Tuning an antibody against a HicA family toxin

The target is a bacterial HicA family toxin from a type II toxin-antitoxin system: MPLKPLHFREVIRKLEAAGFEEISQKGSHVKFGKSTDEGTLTAIVPRYREITIGTLGSILRQAGISVEEFNAL

The starting binder is an antibody Fv with heavy and light chains: VH: QVQLVQSGAEVKKPGASVKVSCKAFGYTFTRSLIHWVRQAPGQGLEWVGWIKPYNGETNYAQKFQGRVTMTRDTSISTAYMELSRLRSDDTAVYYCARAFSVEFEERIWGQGTMVTVSS VL: DIQMTQSPSSVSASVGDRVTIACRASESVEEFLNWYQQRPGKAPQLLIYAADNLASGVPSRFSGSGSGTDFTLTINSLQPEDFATYYCQQFNKLPRTFGGGTKLEIK

Backbone model:
């Protein structure tokens, strides 16, 4: 299942469902974090009406979420 | 209005179990983690664990592993924490709290549930 | 587990004073540290998140600083409503751990 462009609110919803919490906001960007045994995974989401596939790929790598897991959320 | 409402105070004997409920109002229950935190009388705060309401996944602090079970019922927007084999040092106020969200301008806490364990 | 040490454990101060509370982690927690205020008989409330960000509705007399292992909460021009207990909490690694608290009392 390939990634598709999404509105930032849907990206946030999926990250929160995956156990991430908002931890800060600077301008148009929101930083999310998920505490682990070894440190905090973080991901930065721009508040754009359309998050491109390239940006989604970066967000998922930061968050440690597979495309499969993300699409299932 | 967003709020978390917890069940009432409990008095238990050592060796018993307690199950505290935390009902969510005013937001989509499955969207955010629910953390559980306790506070013994006159003492500081202690993290017990979290539950992910979306799928029921949990993470517990090691000192509670094997004695705590966190569950939820999404049909009534309610999280539960059950603590078994109670002992006197489990006497505390137990809080549920929704994960922080800058967009919603606050972290939401339940009012707390006093659990007293005495012989 | 990451141990969080707060100092002082209590402080007595007057309205208008400047109060500083320290929090030290046993290993680096980067910026992943919150400060909470707890008034007697109430649930804790978030005050500062990620070391130095004021939570919504928190007066500007509160500020946070630090990173890594050493963090500070400062209250400028103390007000009557600020008499409470203050806790730091790291959220870098599980389990999330709190400092022992600092009780701020009116002189």
């Amino acid at each position: 299942m390939p990634l598709k462009p999404l509105h930032f609110r849907e990206v946030i919803r999926k990250l929160e469902a995956a156990g991430f919490e908002e931890i800060s906001q600077k301008g148009s960007h929101v930083k999310f974090g998920k505490s682990t045994d070894e440190g905090t995974l973080t991901a930065i989401v721009p508040r754009y009406r359309e998050i491109t596939i390239g940006t989604l790929g970066s967000i998922l790598r930061q968050a440690g979420i597979s495309v499969e897991e993300f699409n299932a959320l | 209005q967003v709020q978390l409402v917890q069940s009432g105070a409990e008095v238990k004997k050592p060796g018993a179990s307690v199950k505290v409920s935390c009902k969510a109002f005013g937001y989509t229950f499955t969207r955010s983690l629910i953390h559980w935190v306790r506070q013994a009388p006159g003492q500081g705060l202690e993290w017990v664990g979290w539950i992910k309401p979306y799928n029921g996944e949990t993470n517990y602090a090691q000192k509670f592993q094997g004695r705590v079970t966190m569950t939820r019922d999404t049909s009534i927007s309610t999280a539960y924490m059950e603590l078994s084999r109670l002992r006197s040092d489990d006497t505390a106020v137990y809080y549920c709290a929704r994960a922080f969200s800058v967009e919603f301008e606050e972290r939401i806490w339940g009012q707390g549930t006093m659990v007293t364990v005495s012989s | 587990d990451i141990q969080m040490t707060q100092s002082p454990s209590s402080v007595s101060a007057s309205v208008g004073d400047r109060v500083t509370i320290a929090c030290r982690a046993s290993e680096s927690v980067e910026e992943f540290l919150n400060w909470y205020q707890q008034r007697p008989g109430k649930a804790p409330q978030l005050l500062i998140y990620a070391a130095d960000n004021l939570a919504s509705g928190v007066p500007s007399r509160f500020s946070g600083s630090g990173s890594g292992t050493d963090f500070t909460l400062t209250i400028n021009s103390l007000q009557p409503e600020d008499f409470a207990t203050y806790y730091c909490q790291q959220f870098n690694k599980l389990p999330r751990t709190f400092g022992g608290g600092t009780k701020l009392e009116i002189k």

The site on the toxin runs from a helix carrying Glu16 and Ala17 into a strand carrying Glu21, Glu22 and Ile23. It also takes in Ser35 to Thr40, where strands flank an acidic turn. Numbering is sequential along each chain, with no antibody scheme applied. Antibody residues are marked heavy or light, and all others belong to the target.

All the structures and outcomes here are computed, not measured. Each trial is compared with the parent sequence, meaning the best design so far, and its replacements are carried forward only where stated.

Q: Might leucine in place of light Asn92, with tyrosine in place of light Lys93, be expected to weaken binding?

A: Yes, far poorer binding is expected. In the parent sequence, light Asn92 hydrogen bonds to Thr40 through both backbone and side chain, while light Lys93 lies against Asp37, Glu38 and Gly39. The variant cannot be placed reliably on the target. Losing polar side chains beside an acidic turn is a plausible cause, but neither replacement can be singled out.

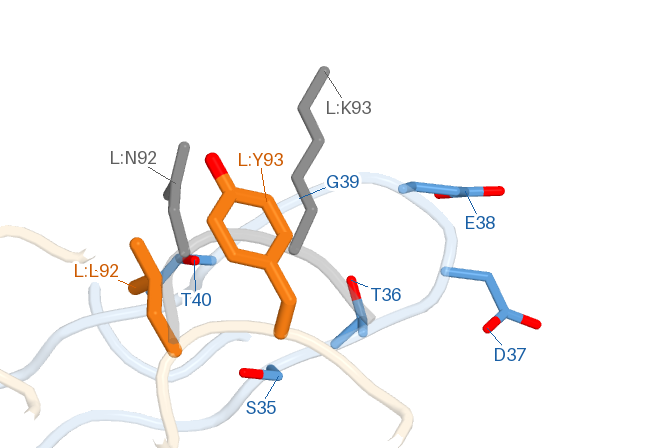
Light Leu92 and light Tyr93 near target Ser35 to Thr40, with old side chains in gray, new ones in orange and target residues in blue. Only one of the repeated predictions is pictured each time, with dashes for its possible hydrogen bonds; a bond that most other predictions lack is treated as absent in the text.

Q: What is the expected outcome of leucine in place of heavy Arg107?

A: Probably greatly diminished binding. Heavy Arg107 forms a salt bridge with Glu21, which uncharged leucine cannot do, and no dependable bound arrangement emerges. As this is the only replacement, positive charge beside Glu21 looks important.

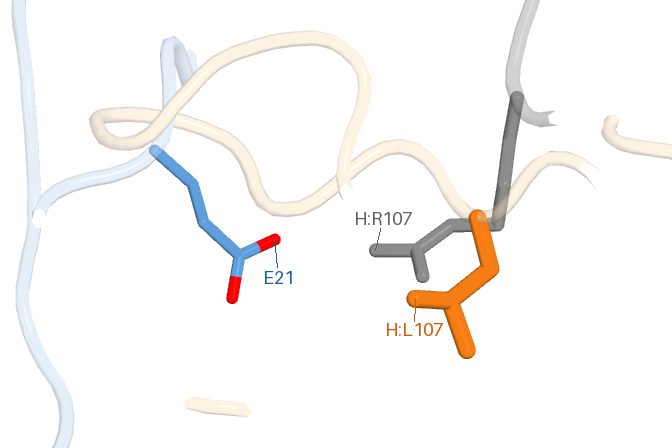
Leucine in place of heavy Arg107 near target Glu21, with the variant laid onto the parent's pose.

Q: Do aspartate in place of light Asn92 and tyrosine in place of light Arg96 make a better or a worse binder?

A: A far worse binder is predicted. Light Arg96 normally makes a salt bridge with Glu21 and a hydrogen bond to Ser35, while light Asn92 holds Thr40. The variant's position is too uncertain to read new contacts from. Together the replacements remove a positive charge and add a negative one, which probably suits this acidic surface badly.

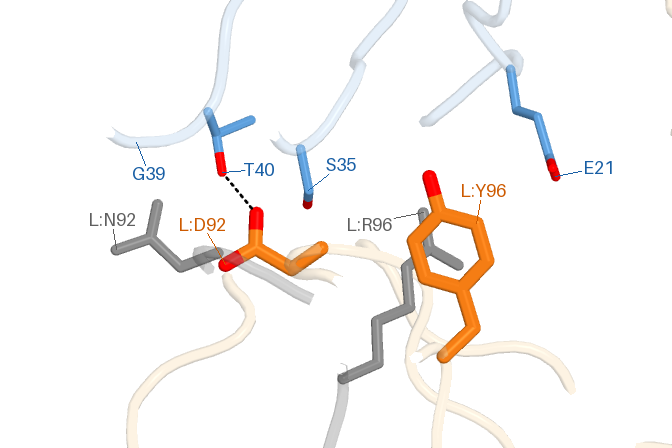
Light Asp92 and light Tyr96 with target Glu21, Ser35, Gly39 and Thr40.

Q: Might lysine in place of both heavy Arg31 and light Arg96 be expected to weaken binding?

A: Yes, poorer binding is expected. Heavy Lys31 still touches Glu16 but loses the salt bridge. Light Lys96 keeps the bridge to Glu21 but drops the hydrogen bond to Ser35. Charge is unchanged, so arginine's reach and branched tip may matter at one or both positions.

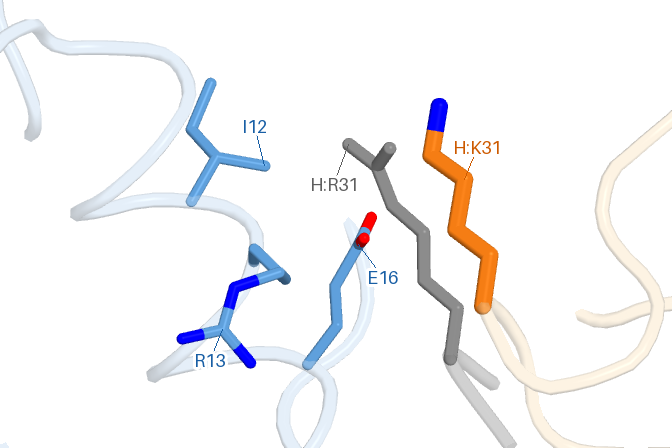
Lysine in place of heavy Arg31, with target Ile12, Arg13 and Glu16.

Q: What should we expect from histidine in place of heavy Phe100 and serine in place of light Leu94?

A: Probably diminished binding. Heavy His100 rests against Glu22, as phenylalanine does. Light Ser94 keeps the backbone hydrogen bond with Thr36 but lacks leucine's packing against Ser35 and Thr36, and light Arg96 loses its bond to Ser35. A looser fit there may be responsible, though the histidine could contribute.

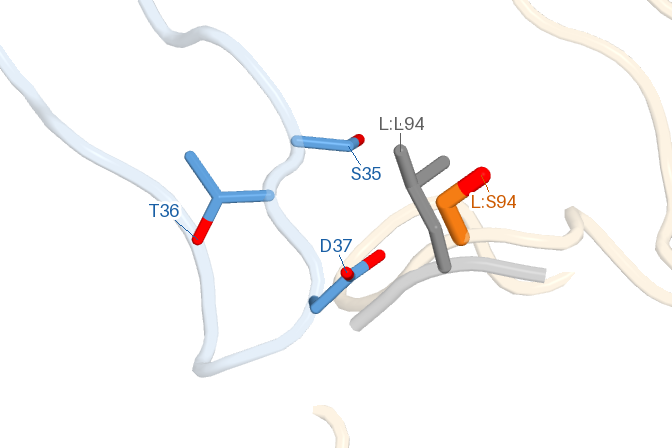
Serine in place of light Leu94, with target Ser35, Thr36 and Asp37.

Q: Is the binder better or worse with asparagine in place of heavy Arg31 and aspartate in place of light Leu94?

A: Neither; predicted binding stays comparable. Heavy Asn31 trades the Glu16 salt bridge for hydrogen bonds to Arg13 and the Ala17 backbone. Light Asp94 keeps leucine's contacts and adds a hydrogen bond to Ser35, but sits near the similarly charged Asp37. Gains and losses may cancel.

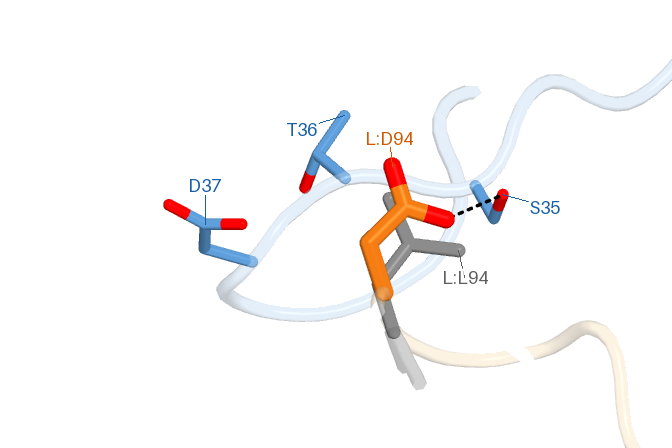
Aspartate in place of light Leu94, with target Ser35, Thr36 and Asp37.

Q: Might a variant with glycine in place of heavy His35 and methionine in place of heavy Ser101 bind more poorly?

A: No; binding is predicted to be similar. Glycine gives up histidine's hydrogen bond to Glu21. Methionine reaches Glu16, where serine has no lasting contact, and light Tyr49 gains a hydrogen bond to Glu22, perhaps making up the difference.

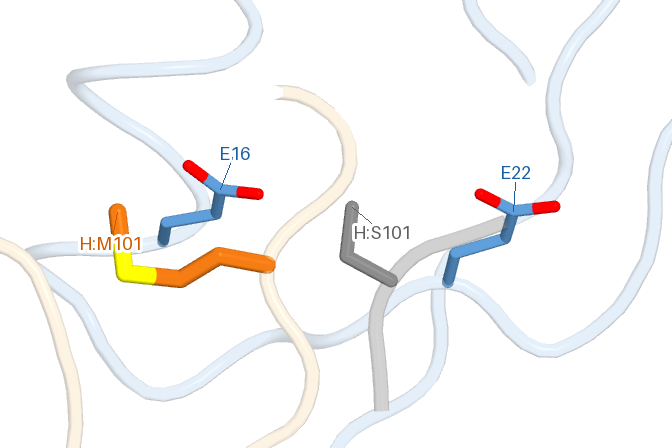
Methionine in place of heavy Ser101, with target Glu16 and Glu22.

Q: What is the expected outcome of glutamine in place of heavy Phe100 and histidine in place of light Asn92?

A: Probably improved binding. Light His92 preserves the hydrogen bonds with Thr40 and adds packing against Gly39 and Thr40. Heavy Gln100 only grazes Glu16, Glu21 and Glu22, whereas phenylalanine presses on Glu22, and light Tyr49 gains a hydrogen bond to Glu22. A snugger fit at Thr40 or a more polar neighbor for the glutamates could explain the gain. Both replacements join the parent sequence.

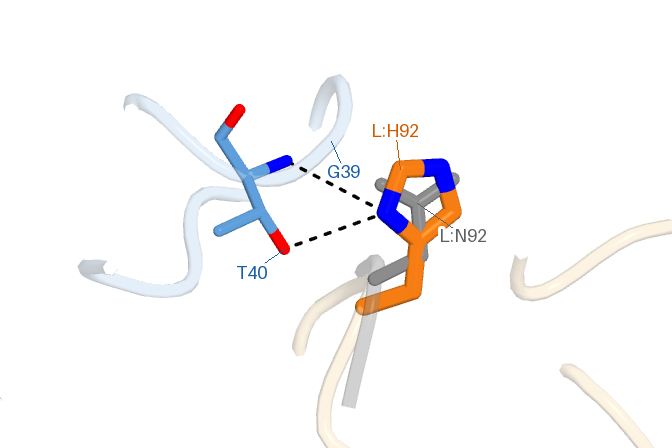
Histidine in place of light Asn92, with target Gly39 and Thr40.

Q: Does tyrosine in place of light His92 make a better or a worse binder?

A: Neither; modelled binding stays comparable. Tyrosine loses histidine's side-chain hydrogen bonds to Thr40, but keeps those from its backbone and still covers Gly39 and Thr40. The side-chain bonds appear dispensable when that packing remains.

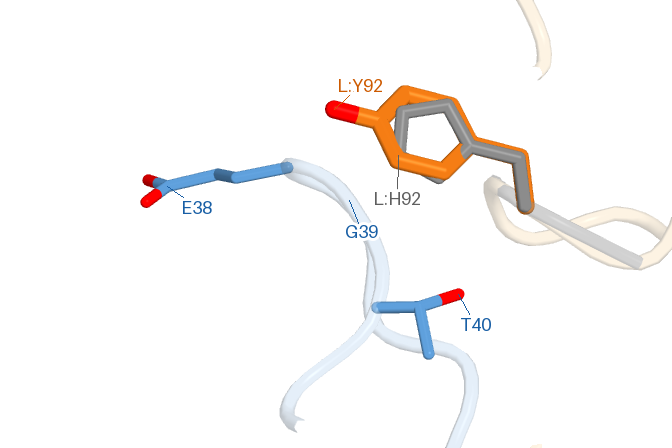
Tyrosine in place of light His92, with target Glu38, Gly39 and Thr40.

Q: Might leucine in place of light Phe32 be expected to weaken binding?

A: No; similar binding is expected. Leucine keeps contact with Ile23 and Thr40 but no longer reaches Thr42, and light Phe91 and light His92 shed some contacts. A smaller hydrophobic side chain seems sufficient for this patch.

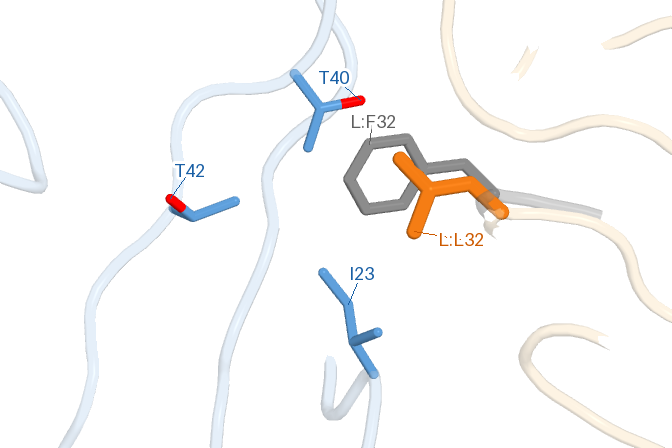
Leucine in place of light Phe32, with target Ile23, Thr40 and Thr42.

Q: What should we expect from phenylalanine in place of heavy Gln100 and isoleucine in place of heavy Val102?

A: Probably diminished binding. In the current parent sequence, heavy Val102 nestles against the target's Ile12, Glu22 and Phe32, with a backbone hydrogen bond to Glu16. Isoleucine retains only the Glu22 contact. Heavy Phe100 skims the surface, much like glutamine, and light Tyr49 loses its bond to Glu22. Extra bulk may unseat this loop, though either replacement could be the cause.

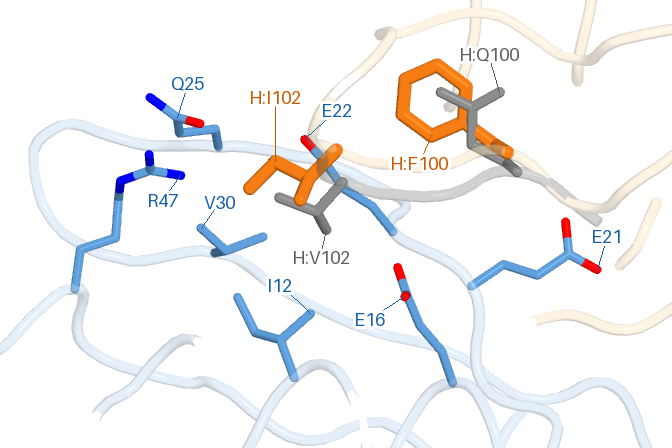
Heavy Ile102 and heavy Phe100 among target residues including Ile12, Glu16, Glu21 and Glu22.

Q: Is the binder better or worse with asparagine in place of light Lys93?

A: A worse binder is predicted. Lysine lies along Glu38 and Gly39, whereas asparagine makes only glancing contact from Thr36 to Gly39. This acidic turn seems to prefer a long, positively charged neighbor.

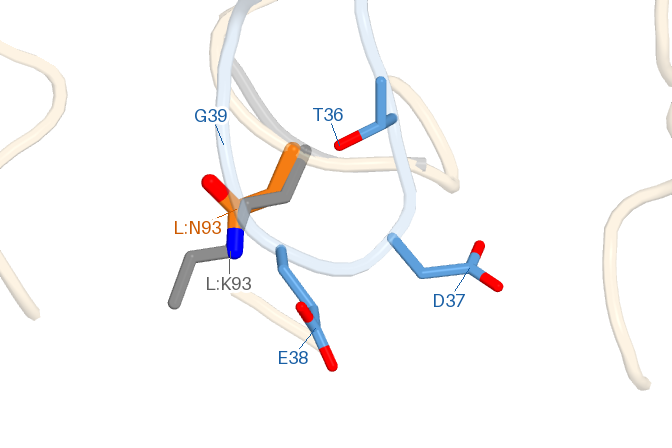
Asparagine in place of light Lys93, with target Thr36 to Gly39.

Q: Might aspartate in place of heavy Glu103 be expected to weaken binding?

A: No; predicted binding is similar. Both acids form a salt bridge with Arg9, so the shorter side chain apparently does the same job.

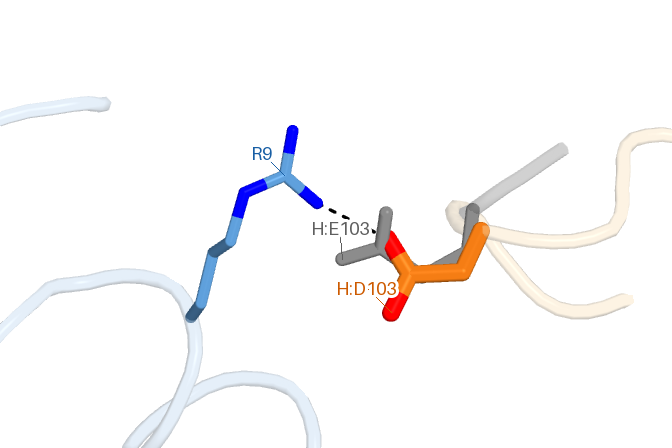
Aspartate in place of heavy Glu103, with target Arg9.

Q: What is the expected outcome of histidine in place of heavy Ser101 and tryptophan in place of heavy Glu103?

A: Probably greatly diminished binding. Histidine loses the hydrogen bond that serine makes to Glu16 in this parent sequence. Tryptophan exchanges the Arg9 salt bridge for packing against Glu22, Gln25, Val30 and Arg47. Between them, heavy Val102 loses its hold on Ile12 and Glu16. The larger rings seem to rearrange the loop at a cost the new packing does not repay.

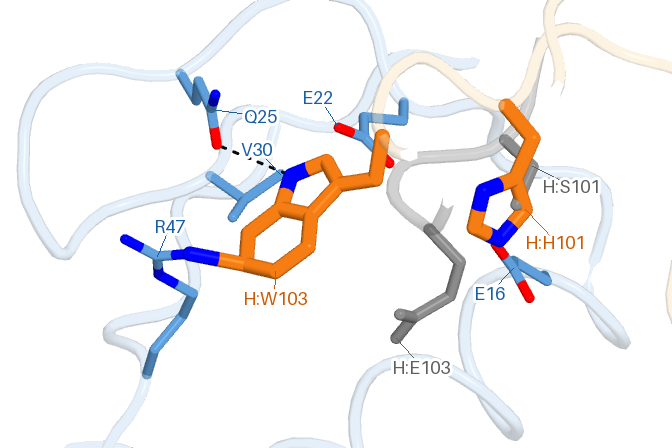
Heavy Trp103 and heavy His101 with target Glu16, Glu22, Gln25, Val30 and Arg47, the old binder laid onto the new pose.

Q: Does asparagine in place of heavy Lys52 make a better or a worse binder?

A: A better binder is predicted. Lysine contacts Ala17 and Ala18 and hydrogen bonds to the Ala18 backbone, but brings its positive charge close to the target's Lys34. Neutral asparagine bonds to the Ala17 backbone instead. Relief of repulsion is a likely explanation, although contacts also shift elsewhere. This replacement joins the parent sequence.

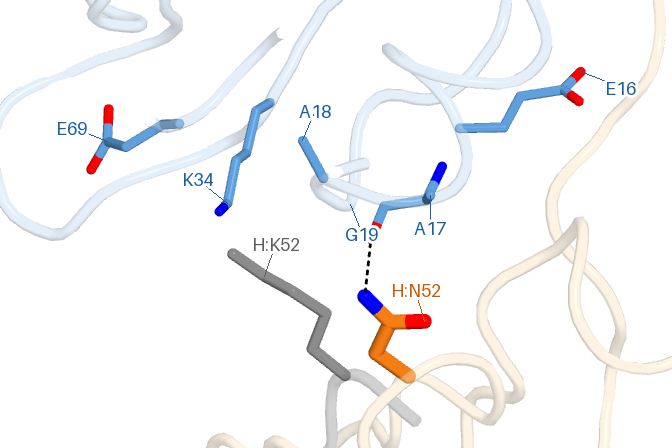
Asparagine in place of heavy Lys52, with target residues including Ala17, Ala18 and Lys34.

Q: Might a variant with lysine in place of heavy Ser32 and threonine in place of heavy Phe104 bind more poorly?

A: No; it is expected to bind better. Serine has no stable contact with the target, while heavy Lys32 forms salt bridges with Glu16 and Glu22. Heavy Gln100 also gains a hydrogen bond to the Glu22 backbone. Neither residue at heavy position 104 steadily engages the target, so the bridges are the more visible explanation, but an indirect effect of threonine remains possible. Both replacements join the parent sequence.

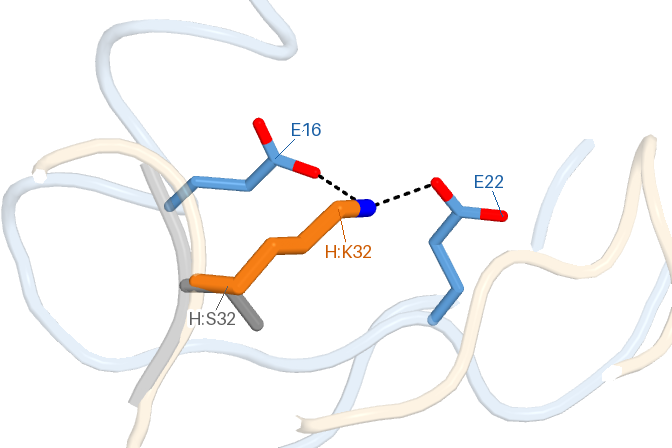
Lysine in place of heavy Ser32, with target Glu16 and Glu22.

Q: What should we expect from isoleucine in place of heavy Ala99 and leucine in place of light His92?

A: Probably unchanged binding. Isoleucine loses alanine's contact with Glu21. Light Leu92 gives up the side-chain contacts with Thr40, but keeps its backbone bonds and still touches Gly39. Leucine's acceptability here hints that light Tyr93 is the greater problem in the first trial, although the surrounding sequence differs.

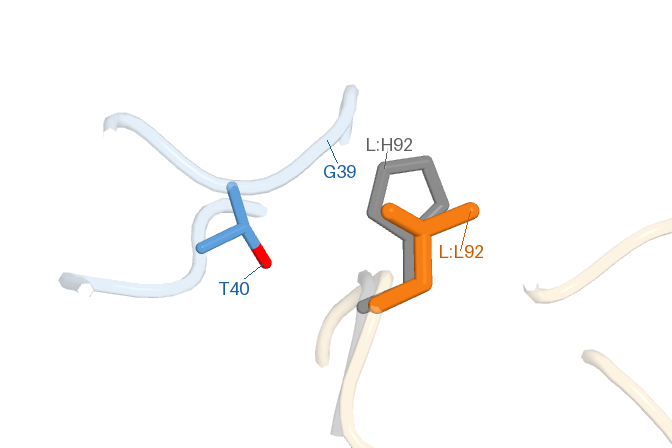
Leucine in place of light His92, with target Gly39 and Thr40.

Q: Do aspartate in place of heavy Arg31 and phenylalanine in place of heavy Gln100 make a better or a worse binder?

A: Neither; computed binding stays comparable. Aspartate loses the Glu16 salt bridge and only brushes Arg13 and Glu16. Phenylalanine swaps hydrogen bonds to the Glu22 and Ile23 backbone for packing against Ile23. Heavy Lys32 gains packing against Glu16, which may cushion the loss.

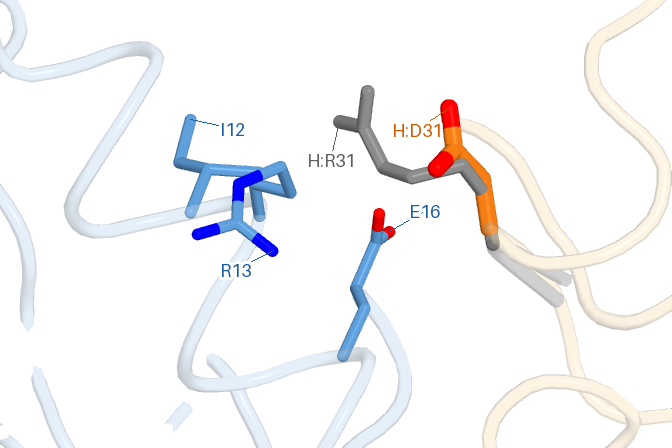
Aspartate in place of heavy Arg31, with target Ile12, Arg13 and Glu16.

The best design overall carries heavy Lys32, heavy Asn52, heavy Gln100, heavy Thr104 and light His92. Its interface is modelled with confidence, and it is predicted to bind far better than the start.

Its sequence is: VH: QVQLVQSGAEVKKPGASVKVSCKAFGYTFTRKLIHWVRQAPGQGLEWVGWINPYNGETNYAQKFQGRVTMTRDTSISTAYMELSRLRSDDTAVYYCARAQSVETEERIWGQGTMVTVSS VL: DIQMTQSPSSVSASVGDRVTIACRASESVEEFLNWYQQRPGKAPQLLIYAADNLASGVPSRFSGSGSGTDFTLTINSLQPEDFATYYCQQFHKLPRTFGGGTKLEIK

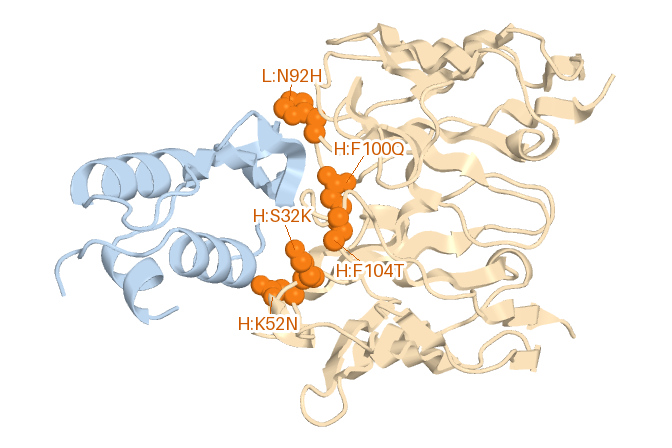
The whole final complex, with the target in pale blue, the binder in pale orange and side chains that differ from the start as orange spheres.

Against this target, the predictions favor well-placed positive charge: arginine at heavy 107 and light 96, both partners of Glu21 in the starting design, lysine at heavy 32 between Glu16 and Glu22, and lysine at light 93 along the acidic turn. Near the target's Lys34 the preference changes, with neutral asparagine favored at heavy 52 and heavy Glu57 supplying a salt bridge.

They also favor backbone hydrogen bonds from light 92 and light 94 to Thr40 and Thr36, backed by side chains large enough to pack. Histidine, tyrosine or leucine can serve at light 92, and phenylalanine or leucine at light 32 can cover Ile23. Heavy 31 can do without its salt bridge in some combinations.

The changes to avoid, by these predictions, are removing the arginines that meet Glu21, giving up light Lys93, and enlarging several residues at once from heavy 100 to 103. That loop fares well with glutamine, serine, valine and an acidic residue, in that order.